# Exploring an antibody interface with a YdhG-like protein

The target was a YdhG-like domain-containing protein from Chitinophagaceae.

Target sequence: MKSNTKVATSIDAYLEEVPEIPRKTLQKIRRTIRAAAPNATELISYQIPTFKQEYSLIAFAAFKNHCSVFTMSDAVMATLAKDLEPYDCKGITIHFPLDKALPAPLLKKIVQLRLVEDATRALTRDSKKKKK

Starting antibody Fv, with heavy (HC) and light (LC) chains each numbered sequentially: VH: EVQLVQSGAEVKKPGSSVKVSCKASGGTLRNYIVNWVRQAPGQGLEWMGGITLIIDKANYAQKFQGRVTITADESTSTAYMELSSLRSEDTAVYFCAREGPDAPGDFEIWGQGTMVTVSS VL: QSVLTQPPSASGTPGLRVTISCSGSSSYIEDNIINWYQHLPGTAPKLLIHSDNKRPSGVPDRFSGSKSGTSASLAISGLQSEDEADYYCAAVNLSAGITVFGGGTKLTVL

This is the structural model for those sequences.
């Protein structure tokens, strides 16, 4: 399984294979997420750079013609609909240019909302496991 | 509560193809991986492949590479598995499964299974 | 055959403990997530253990999982007649998105 040498196993390894312009853009995305979610861990999940606390919080990737952030939440997309008007959004996905990161304040809002949802979901899970 | 409902049983001739559907209700496939697992009579569970919906990318077990195609239609919350060049050995129950809320990569939510019989 | 090796069968006595092993290379056991599934004929498989040793909601605490080196184990304590089923380990390479099942173990409760 780990012998699949074509799949990055860390965000650093993923970014080394991204062309320079989107790599710099995604480094800004990564730094903003780290700052907003300092207790989250980084991983690659199903070939996508991902931040996880109790659950997957937020993910990002580079594509041929754009970059994307995946909010993992319809509720976050709805809450921030006005702020997201300038961006091409599909479901829980926000597309942005290869050379222009999402503004740090917007990304911070996304992460903050996701952290609340993550904590709430974990409390519900913990109640079920204790069979209260 | 999320349920996965699969298409009905199929009887196929060798050399043909089958396409099995897996529709989510009461929830979404969007943020998850949908996997396909089969069990031939008297045999164990066998992972065939899975699709990561948010990037529209499928990964396949080596055994099925070139014969299996896994796709999804997010607008209908439906995943599909198509197996081509069918042989009698492909007679099996085919399951779809989605990861659960607690851990990525687990198969917590399962469809009911679809029997595919390949006979001449 | 699977790269994850399970004994084809196991048996246990009601009220006692049984373990089912799952072995492979370190790249299949230590480096991956190990999950366990119960499969009753005629039904869909059921997740028993995820993330090596965690129980999903609704799975009794008499089921436990462990992992060390090139081996993983499912333990069932207080064995009951309804535990008679097939049991599968599965290894998940999360970054690649690839899963492999073991060959399965048919558990008989005597």
């Amino acid at each position: 399984m780990k012998s699949n040498t074509k799949v990055a196993t860390s965000i650093d390894a993923y970014l080394e294979e991204v062309p320079e312009i989107p790599r710099k853009t995604l480094q800004k995305i990564r730094r903003t997420i780290r700052a907003a979610a300092p207790n989250a861990t980084e991983l690659i999940s199903y070939q996508i750079p991902t931040f996880k606390q109790e659950y997957s919080l937020i993910a990002f990737a580079a594509f041929k013609n754009h970059c994307s952030v995946f909010t993992m939440s319809d509720a976050v997309m709805a809450t921030l609909a006005k702020d997201l008007e300038p961006y091409d959004c599909k479901g829980i996905t926000i597309h942005f240019p290869l050379d222009k990161a999402l503004p740090a304040p917007l990304l911070k809002k996304i992460v903050q909302l996701r952290l609340v949802e993550d904590a709430t979901r974990a409390l519900t899970r913990d109640s079920k496991k204790k069979k209260k | 509560e999320v349920q996965l409902v699969q298409s009905g049983a199929e009887v196929k001739k060798p050399g043909s193809s089958v396409k099995v559907s897996c529709k989510a209700s009461g929830g979404t496939l969007r943020n998850y991986i949908v996997n396909w697992v089969r069990q031939a009579p008297g045999q164990g569970l066998e992972w065939m492949g899975g699709i990561t919906l948010i990037i529209d990318k499928a990964n396949y077990a080596q055994k099925f590479q070139g014969r299996v195609t896994i796709t999804a239609d997010e607008s209908t919350s439906t995943a599909y598995m198509e197996l081509s060049s069918l042989r009698s050995e492909d007679t099996a129950v085919y399951f779809c499964a989605r990861e659960g809320p607690d851990a990525p990569g687990d198969f917590e939510i399962w469809g009911q299974g679809t029997m595919v019989t390949v006979s001449s | 055959q699977s790269v994850l090796t399970q004994p084809p069968s196991a048996s246990g006595t009601p009220g006692l403990r049984v373990t089912i092993s799952c072995s492979g290379s370190s790249s299949y056991i230590e480096d991956n997530i190990i999950n366990w599934y119960q499969h009753l004929p005629g039904t869909a498989p059921k997740l028993l253990i995820h993330s090596d040793n965690k129980r999903p909601s609704g799975v009794p605490d008499r089921f436990s999982g462990s992992k060390s080196g090139t081996s993983a184990s499912l333990a069932i304590s207080g064995l009951q007649s309804e535990d008679e089923a097939d049991y599968y380990c599965a290894a998940v390479n999360l970054s690649a998105g690839i899963t492999v099942f073991g060959g399965g173990t048919k558990l008989t409760v005597l």

All structures were predicted, and every binding outcome was computed from them rather than measured.

## 1. HC p.Gly105Arg + LC p.Tyr28Phe

With HC p.Gly105Arg + LC p.Tyr28Phe, predicted binding stayed about level, and the starting design remained the parent. HC Gly105 had only grazed target Tyr46, and the much longer arginine found no lasting partner. LC Phe28 gave up the tyrosine's packing against target Met1. As the antibody shifted, HC Asp102 gained hydrogen bonds to target Ser56, perhaps offsetting that loss.

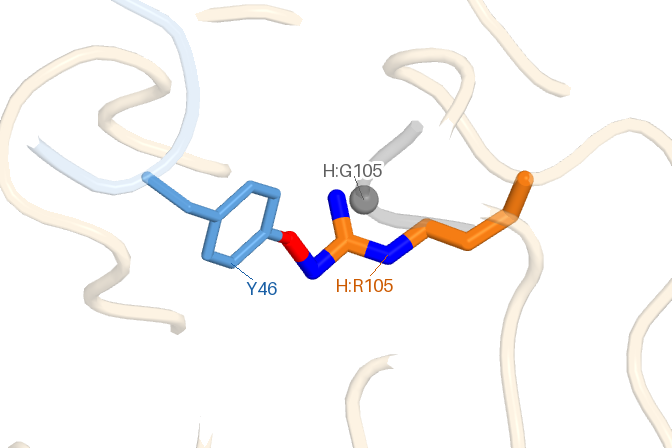
HC p.Gly105Arg near target Tyr46, with the old binder laid onto the new pose, the old residue gray, the new side chain orange and the target blue. Each close-up shows one of several predicted models, with close polar atoms joined by dashes; only those that persist from model to model count as bonds in the text.

## 2. HC p.Asn31Lys + HC p.Thr52Leu + HC p.Pro104Tyr

HC p.Asn31Lys + HC p.Thr52Leu + HC p.Pro104Tyr gave a better predicted binder, which became the parent. In CDR-H3, proline had scarcely reached the target, whereas HC Tyr104 packed against target Lys52 and hydrogen-bonded to it. In CDR-H2, HC Leu52 turned a marginal contact with target Tyr46 into packing.

HC Lys31 preserved the asparagine's packing and hydrogen bond with target Met72, although its charge lay near the similarly charged target Arg121. The greater reach at HC positions 52 and 104 plausibly helped, but no mutation was tested alone.

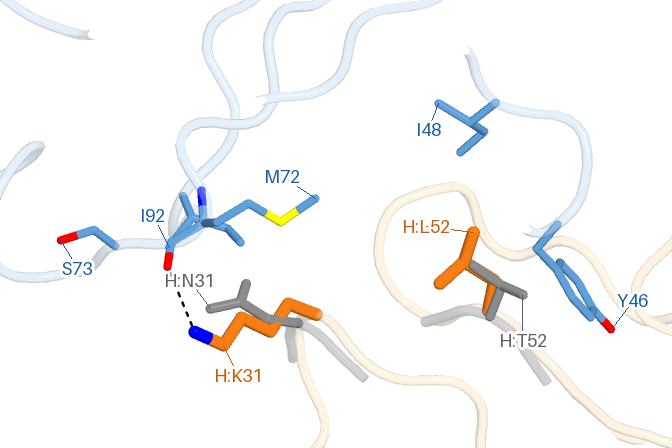
HC p.Asn31Lys + HC p.Thr52Leu with target Tyr46, Ile48, Met72 and Ile92.

## 3. HC p.Leu52Asn + HC p.Gly100Phe

After HC p.Leu52Asn + HC p.Gly100Phe, the modelled interface improved, and both mutations were carried forward. HC Phe100 lay against target Arg121, adding a CDR-H3 contact where glycine had offered none. HC Asn52 largely released target Tyr46, but in the shifted pose HC Glu99 packed against that tyrosine and hydrogen-bonded to it.

HC Lys31 also traded its contacts with target Met72 for a salt bridge to target Asp74. The benefit may therefore have come partly from unchanged residues finding new partners.

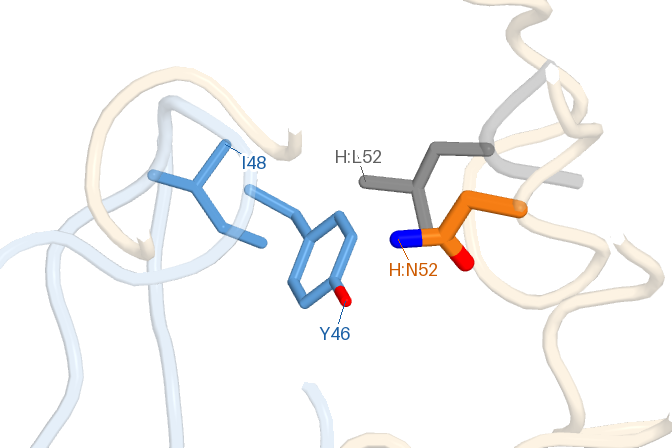
HC p.Leu52Asn beside target Tyr46 and Ile48.

## 4. LC p.Ser95Gln + LC p.Ala96Ile

LC p.Ser95Gln + LC p.Ala96Ile produced a poorer predicted binder and was set aside. Both CDR-L3 positions kept their contacts, including hydrogen bonds from their backbones to target Gln47, and LC Ile96 even reached target Ser3. However, the antibody moved, and HC Asp102 and HC Asp106 lost salt bridges to target Arg125. Extra bulk in one loop may have displaced another.

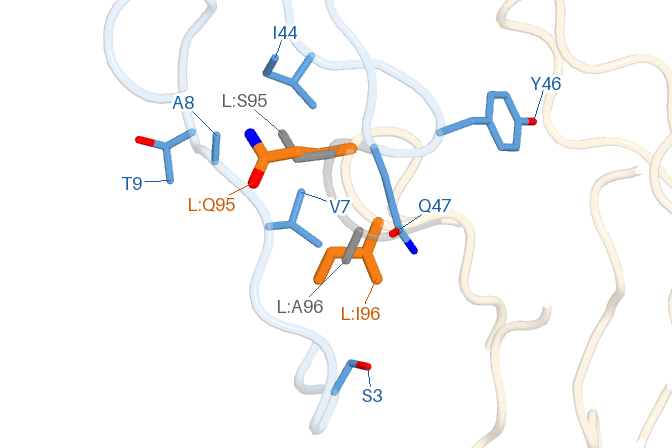
LC p.Ser95Gln + LC p.Ala96Ile among target Ser3, Val7, Thr9, Ile44 and Gln47.

## 5. HC p.Tyr104Ala + LC p.Gly97Asn

With HC p.Tyr104Ala + LC p.Gly97Asn, the modelled interface deteriorated sharply, so the parent stood. HC Tyr104 had rested against target Lys52 and Tyr55 while hydrogen-bonding to the backbone of target Glu54. Alanine, with neither ring nor hydroxyl, kept none of this, and neighbouring HC Ala103 lost its bond to target Ser56. LC Asn97 added packing against target Tyr46. Removing the tyrosine seemed the likelier cause, though the LC mutation could have contributed.

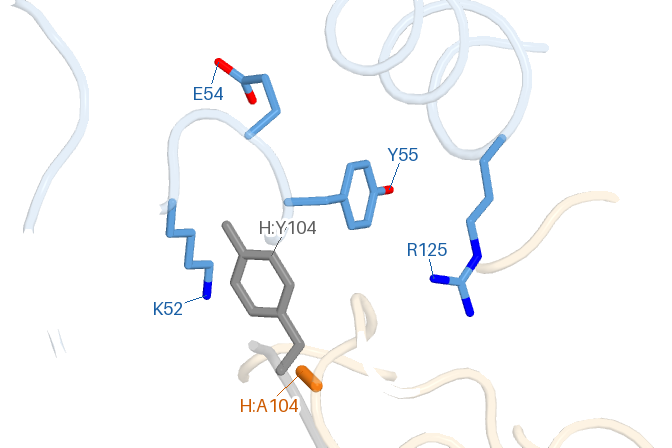
HC p.Tyr104Ala with target Lys52, Glu54, Tyr55 and Arg125.

## 6. HC p.Asp102Tyr + LC p.Leu94Ile

The variant HC p.Asp102Tyr + LC p.Leu94Ile was a far poorer predicted binder and was dropped. HC Asp102 had formed salt bridges with target Arg121 and Arg125. Neutral tyrosine could not replace them and instead lay against target Ser56 and Met72. LC Ile94, which branches closer to the backbone than leucine, kept the backbone bond to target Tyr46 but lost packing against target Leu43 and Tyr46. Both charge and shape may have mattered.

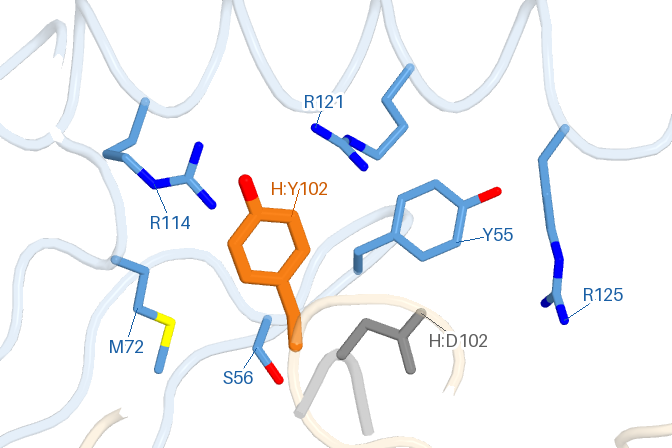
HC p.Asp102Tyr with target Tyr55, Ser56, Met72, Arg121 and Arg125.

## 7. HC p.Ile33Thr + HC p.Asn52Tyr + LC p.Gly97Thr

Under HC p.Ile33Thr + HC p.Asn52Tyr + LC p.Gly97Thr, the modelled interface deteriorated, and the parent was retained. All three new residues packed around target Tyr46, and LC Thr97 also hydrogen-bonded to its backbone. Yet the pose changed, breaking the salt bridge from HC Lys31 to target Asp74 and the hydrogen bond from HC Lys57 to target Gln47. Crowding one target residue apparently cost polar contacts elsewhere.

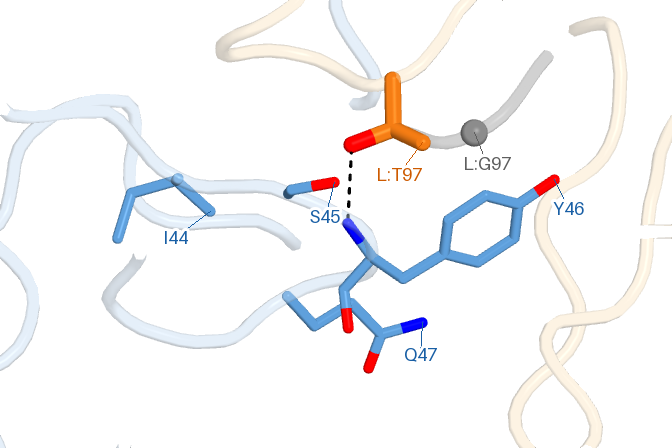
LC p.Gly97Thr alongside target Ile44, Ser45, Tyr46 and Gln47.

## 8. HC p.Ile54Leu + HC p.Phe107Asp

HC p.Ile54Leu + HC p.Phe107Asp improved the modelled interface, making this variant the parent. In CDR-H2, HC Leu54 kept contact with target Phe70 and Ile92 while exchanging target Met72 for Ile48, suggesting that its branching suited this hydrophobic patch. In the adjusted pose, HC Asn52 hydrogen-bonded to the backbone of target Tyr46, and HC Ile55 moved from target Phe70 to Phe63. HC Asp102 lost its salt bridge to target Arg125.

Neither residue at HC position 107 made a lasting target contact, so any contribution there was presumably indirect.

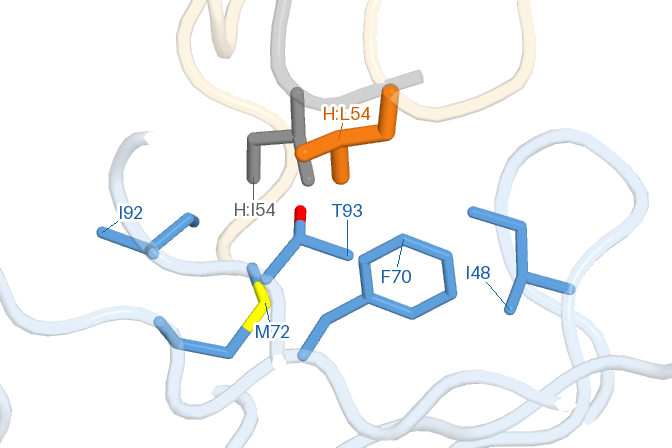
HC p.Ile54Leu among target Ile48, Phe70, Met72 and Ile92.

## 9. LC p.Ala96Pro + LC p.Thr99Pro

Introducing LC p.Ala96Pro + LC p.Thr99Pro yielded a much poorer predicted binder, which was not kept. Local contacts explained little: LC Pro96 still met target Val7, and LC position 99 lost only a faint contact with target Met1. Proline restricts the backbone, however, and may have reshaped CDR-L3. The antibody repositioned, separating HC Leu54 from target Ile48 and costing HC Asp102 its packing against target Tyr55 and a backbone bond with target Ser56.

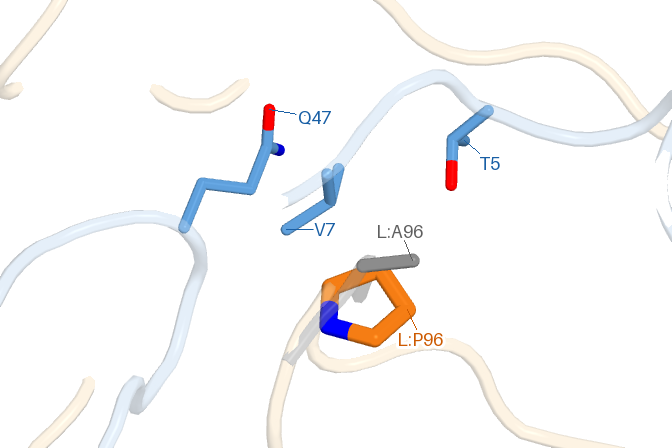
LC p.Ala96Pro near target Thr5, Val7 and Gln47.

## 10. HC p.Ala58Gly + HC p.Asp102Lys

Following HC p.Ala58Gly + HC p.Asp102Lys, the modelled interface deteriorated greatly, leaving the parent in place. HC Asp102 had packed against target Tyr55 and bonded through its backbone to target Ser56. Lysine abandoned both for target Leu43 and Lys52, bringing two positive charges together. HC Gly58 merely brushed target Gln47, so the charge reversal offered the clearer explanation, although glycine might also have loosened CDR-H2.

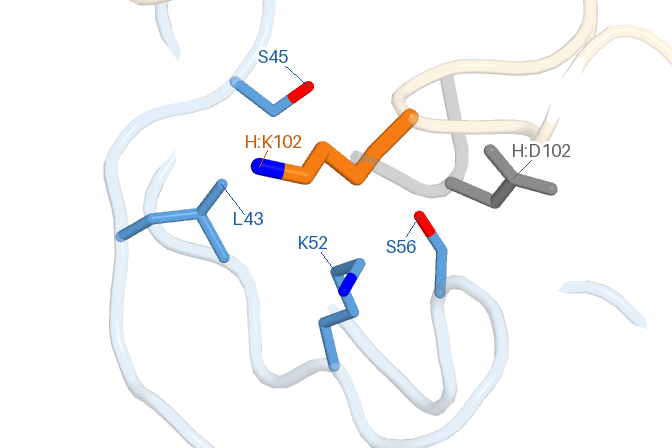
HC p.Asp102Lys with target Leu43, Ser45, Lys52 and Ser56, the old binder laid onto the new pose.

## 11. HC p.Lys31Arg + HC p.Asn59Phe

HC p.Lys31Arg + HC p.Asn59Phe left predicted binding essentially unchanged and did not replace the parent. In CDR-H1, HC Arg31 reproduced the lysine's salt bridge to target Asp74 and its packing against target Ile92, suggesting that either positive residue could serve. HC Phe59 gained packing against target Tyr46 while HC Glu99 lost it, possibly an even exchange.

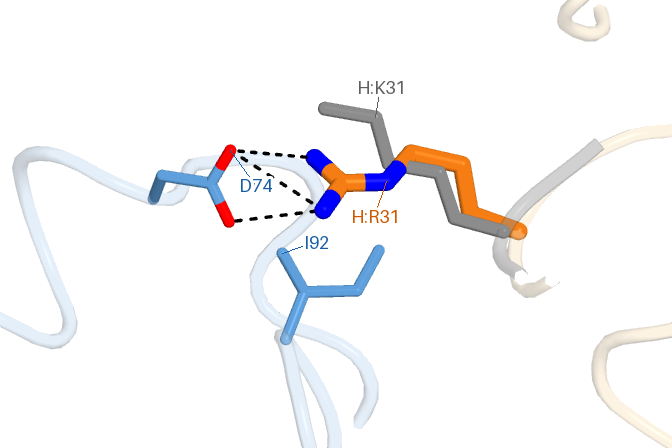
HC p.Lys31Arg beside target Asp74 and Ile92.

## 12. HC p.Arg30His + HC p.Pro101Ala + LC p.Thr99Leu

Combining HC p.Arg30His + HC p.Pro101Ala + LC p.Thr99Leu made a poorer predicted binder, and the mutations were discarded. The long HC Arg30 had lain against target Lys90 and Gly91, whereas histidine made only glancing contacts. HC Ala101 still met target Tyr46 and gained a bond from its backbone to target Ser56, but HC Asp102 lost its own bonds to that serine. LC Leu99 remained peripheral. The HC losses may have outweighed new contacts between other LC residues and target Met1.

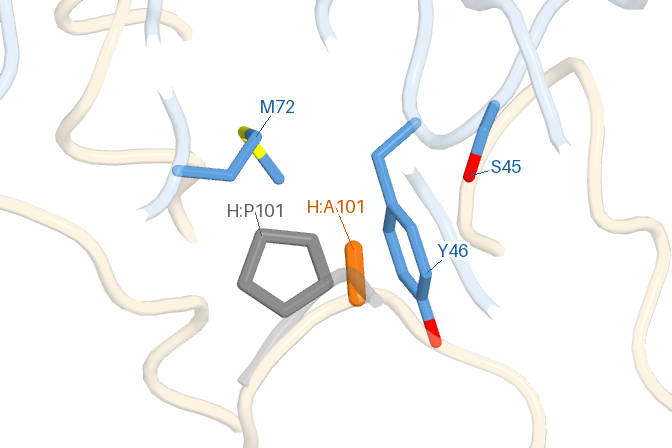
HC p.Pro101Ala with target Ser45, Tyr46 and Met72.

## 13. HC p.Leu54Ile + HC p.Tyr104Pro + HC p.Asp107Phe

When HC p.Leu54Ile + HC p.Tyr104Pro + HC p.Asp107Phe restored three starting residues, the modelled interface deteriorated severely, and the parent was kept. In the altered pose, HC Ile54 held target Phe70 but not Ile48 or Ile92. HC Pro104 lost the tyrosine's packing against target Tyr55 and Arg125, along with its hydrogen bond to the latter.

This sequence differed from variant 3 only at HC position 104, yet fell further below the parent, supporting a role for the tyrosine itself.

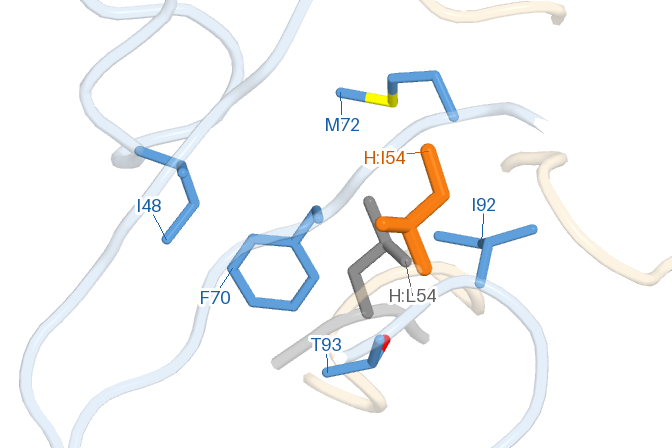
HC p.Leu54Ile among target Ile48, Phe70, Met72 and Ile92.

## 14. HC p.Phe100Tyr + LC p.Leu94Phe + LC p.Ser95Gly

HC p.Phe100Tyr + LC p.Leu94Phe + LC p.Ser95Gly resulted in a poorer predicted binder and was not adopted. HC Tyr100 packed more widely and hydrogen-bonded to target Arg114 and the backbone of target Ser56. CDR-L3 kept its backbone pairing, but LC Phe94 lost target Ser45, and LC Gly95, lacking a side chain, lost target Thr9 and Ile44. The salt bridge from HC Lys31 to target Asp74 also disappeared. These losses could have masked any benefit from the tyrosine.

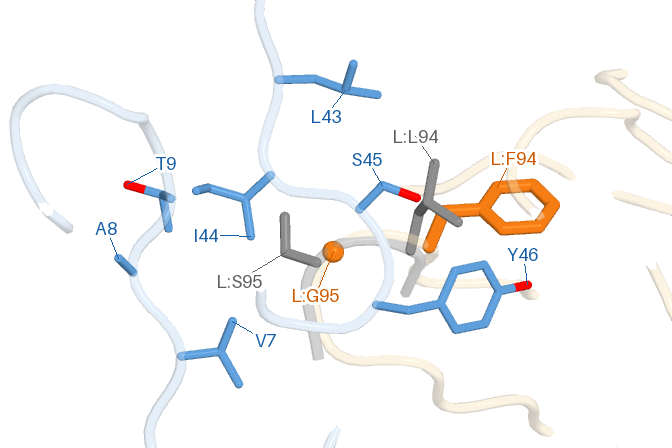
LC p.Leu94Phe + LC p.Ser95Gly near target Thr9, Leu43, Ile44, Ser45 and Tyr46.

## The resulting design

Variant 8 was the best overall and a far better predicted binder than the start. It carried HC p.Asn31Lys + HC p.Thr52Asn + HC p.Ile54Leu + HC p.Gly100Phe + HC p.Pro104Tyr + HC p.Phe107Asp, with LC unchanged, and its interface was modelled with confidence.

Final sequence: VH: EVQLVQSGAEVKKPGSSVKVSCKASGGTLRKYIVNWVRQAPGQGLEWMGGINLLIDKANYAQKFQGRVTITADESTSTAYMELSSLRSEDTAVYFCAREFPDAYGDDEIWGQGTMVTVSS VL: QSVLTQPPSASGTPGLRVTISCSGSSSYIEDNIINWYQHLPGTAPKLLIHSDNKRPSGVPDRFSGSKSGTSASLAISGLQSEDEADYYCAAVNLSAGITVFGGGTKLTVL

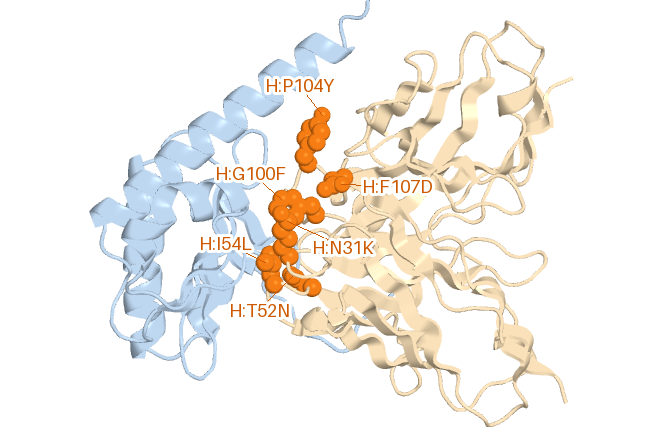
The whole final complex, with the target pale blue, the binder pale orange and side chains that differ from the start as orange spheres.

## What this target wanted from a binder

In CDR-H3, the predictions favored aspartate at HC 102 and tyrosine at HC 104, facing target Tyr55, Ser56 and nearby basic residues, with aromatic HC Phe100 against target Met72. They also favored a positive side chain at HC 31 for target Asp74, a long one at HC 30, and aliphatic HC Leu54 and Ile55 for the patch of target Ile48, Phe63, Phe70 and Ile92.

Around target Tyr46, the preferred models combined packing from HC Ile33 and Pro101 with hydrogen bonds from HC Asn52 and Glu99. LC Leu94 and small, polar LC Ser95 paired with the backbone of target Tyr46 and Gln47.

Because mutations came in groups, these preferences remained inferences. The predictions argued against removing the acid at HC 102 or the ring at HC 104, crowding target Tyr46 from several sides, and adding bulk or prolines to CDR-L3.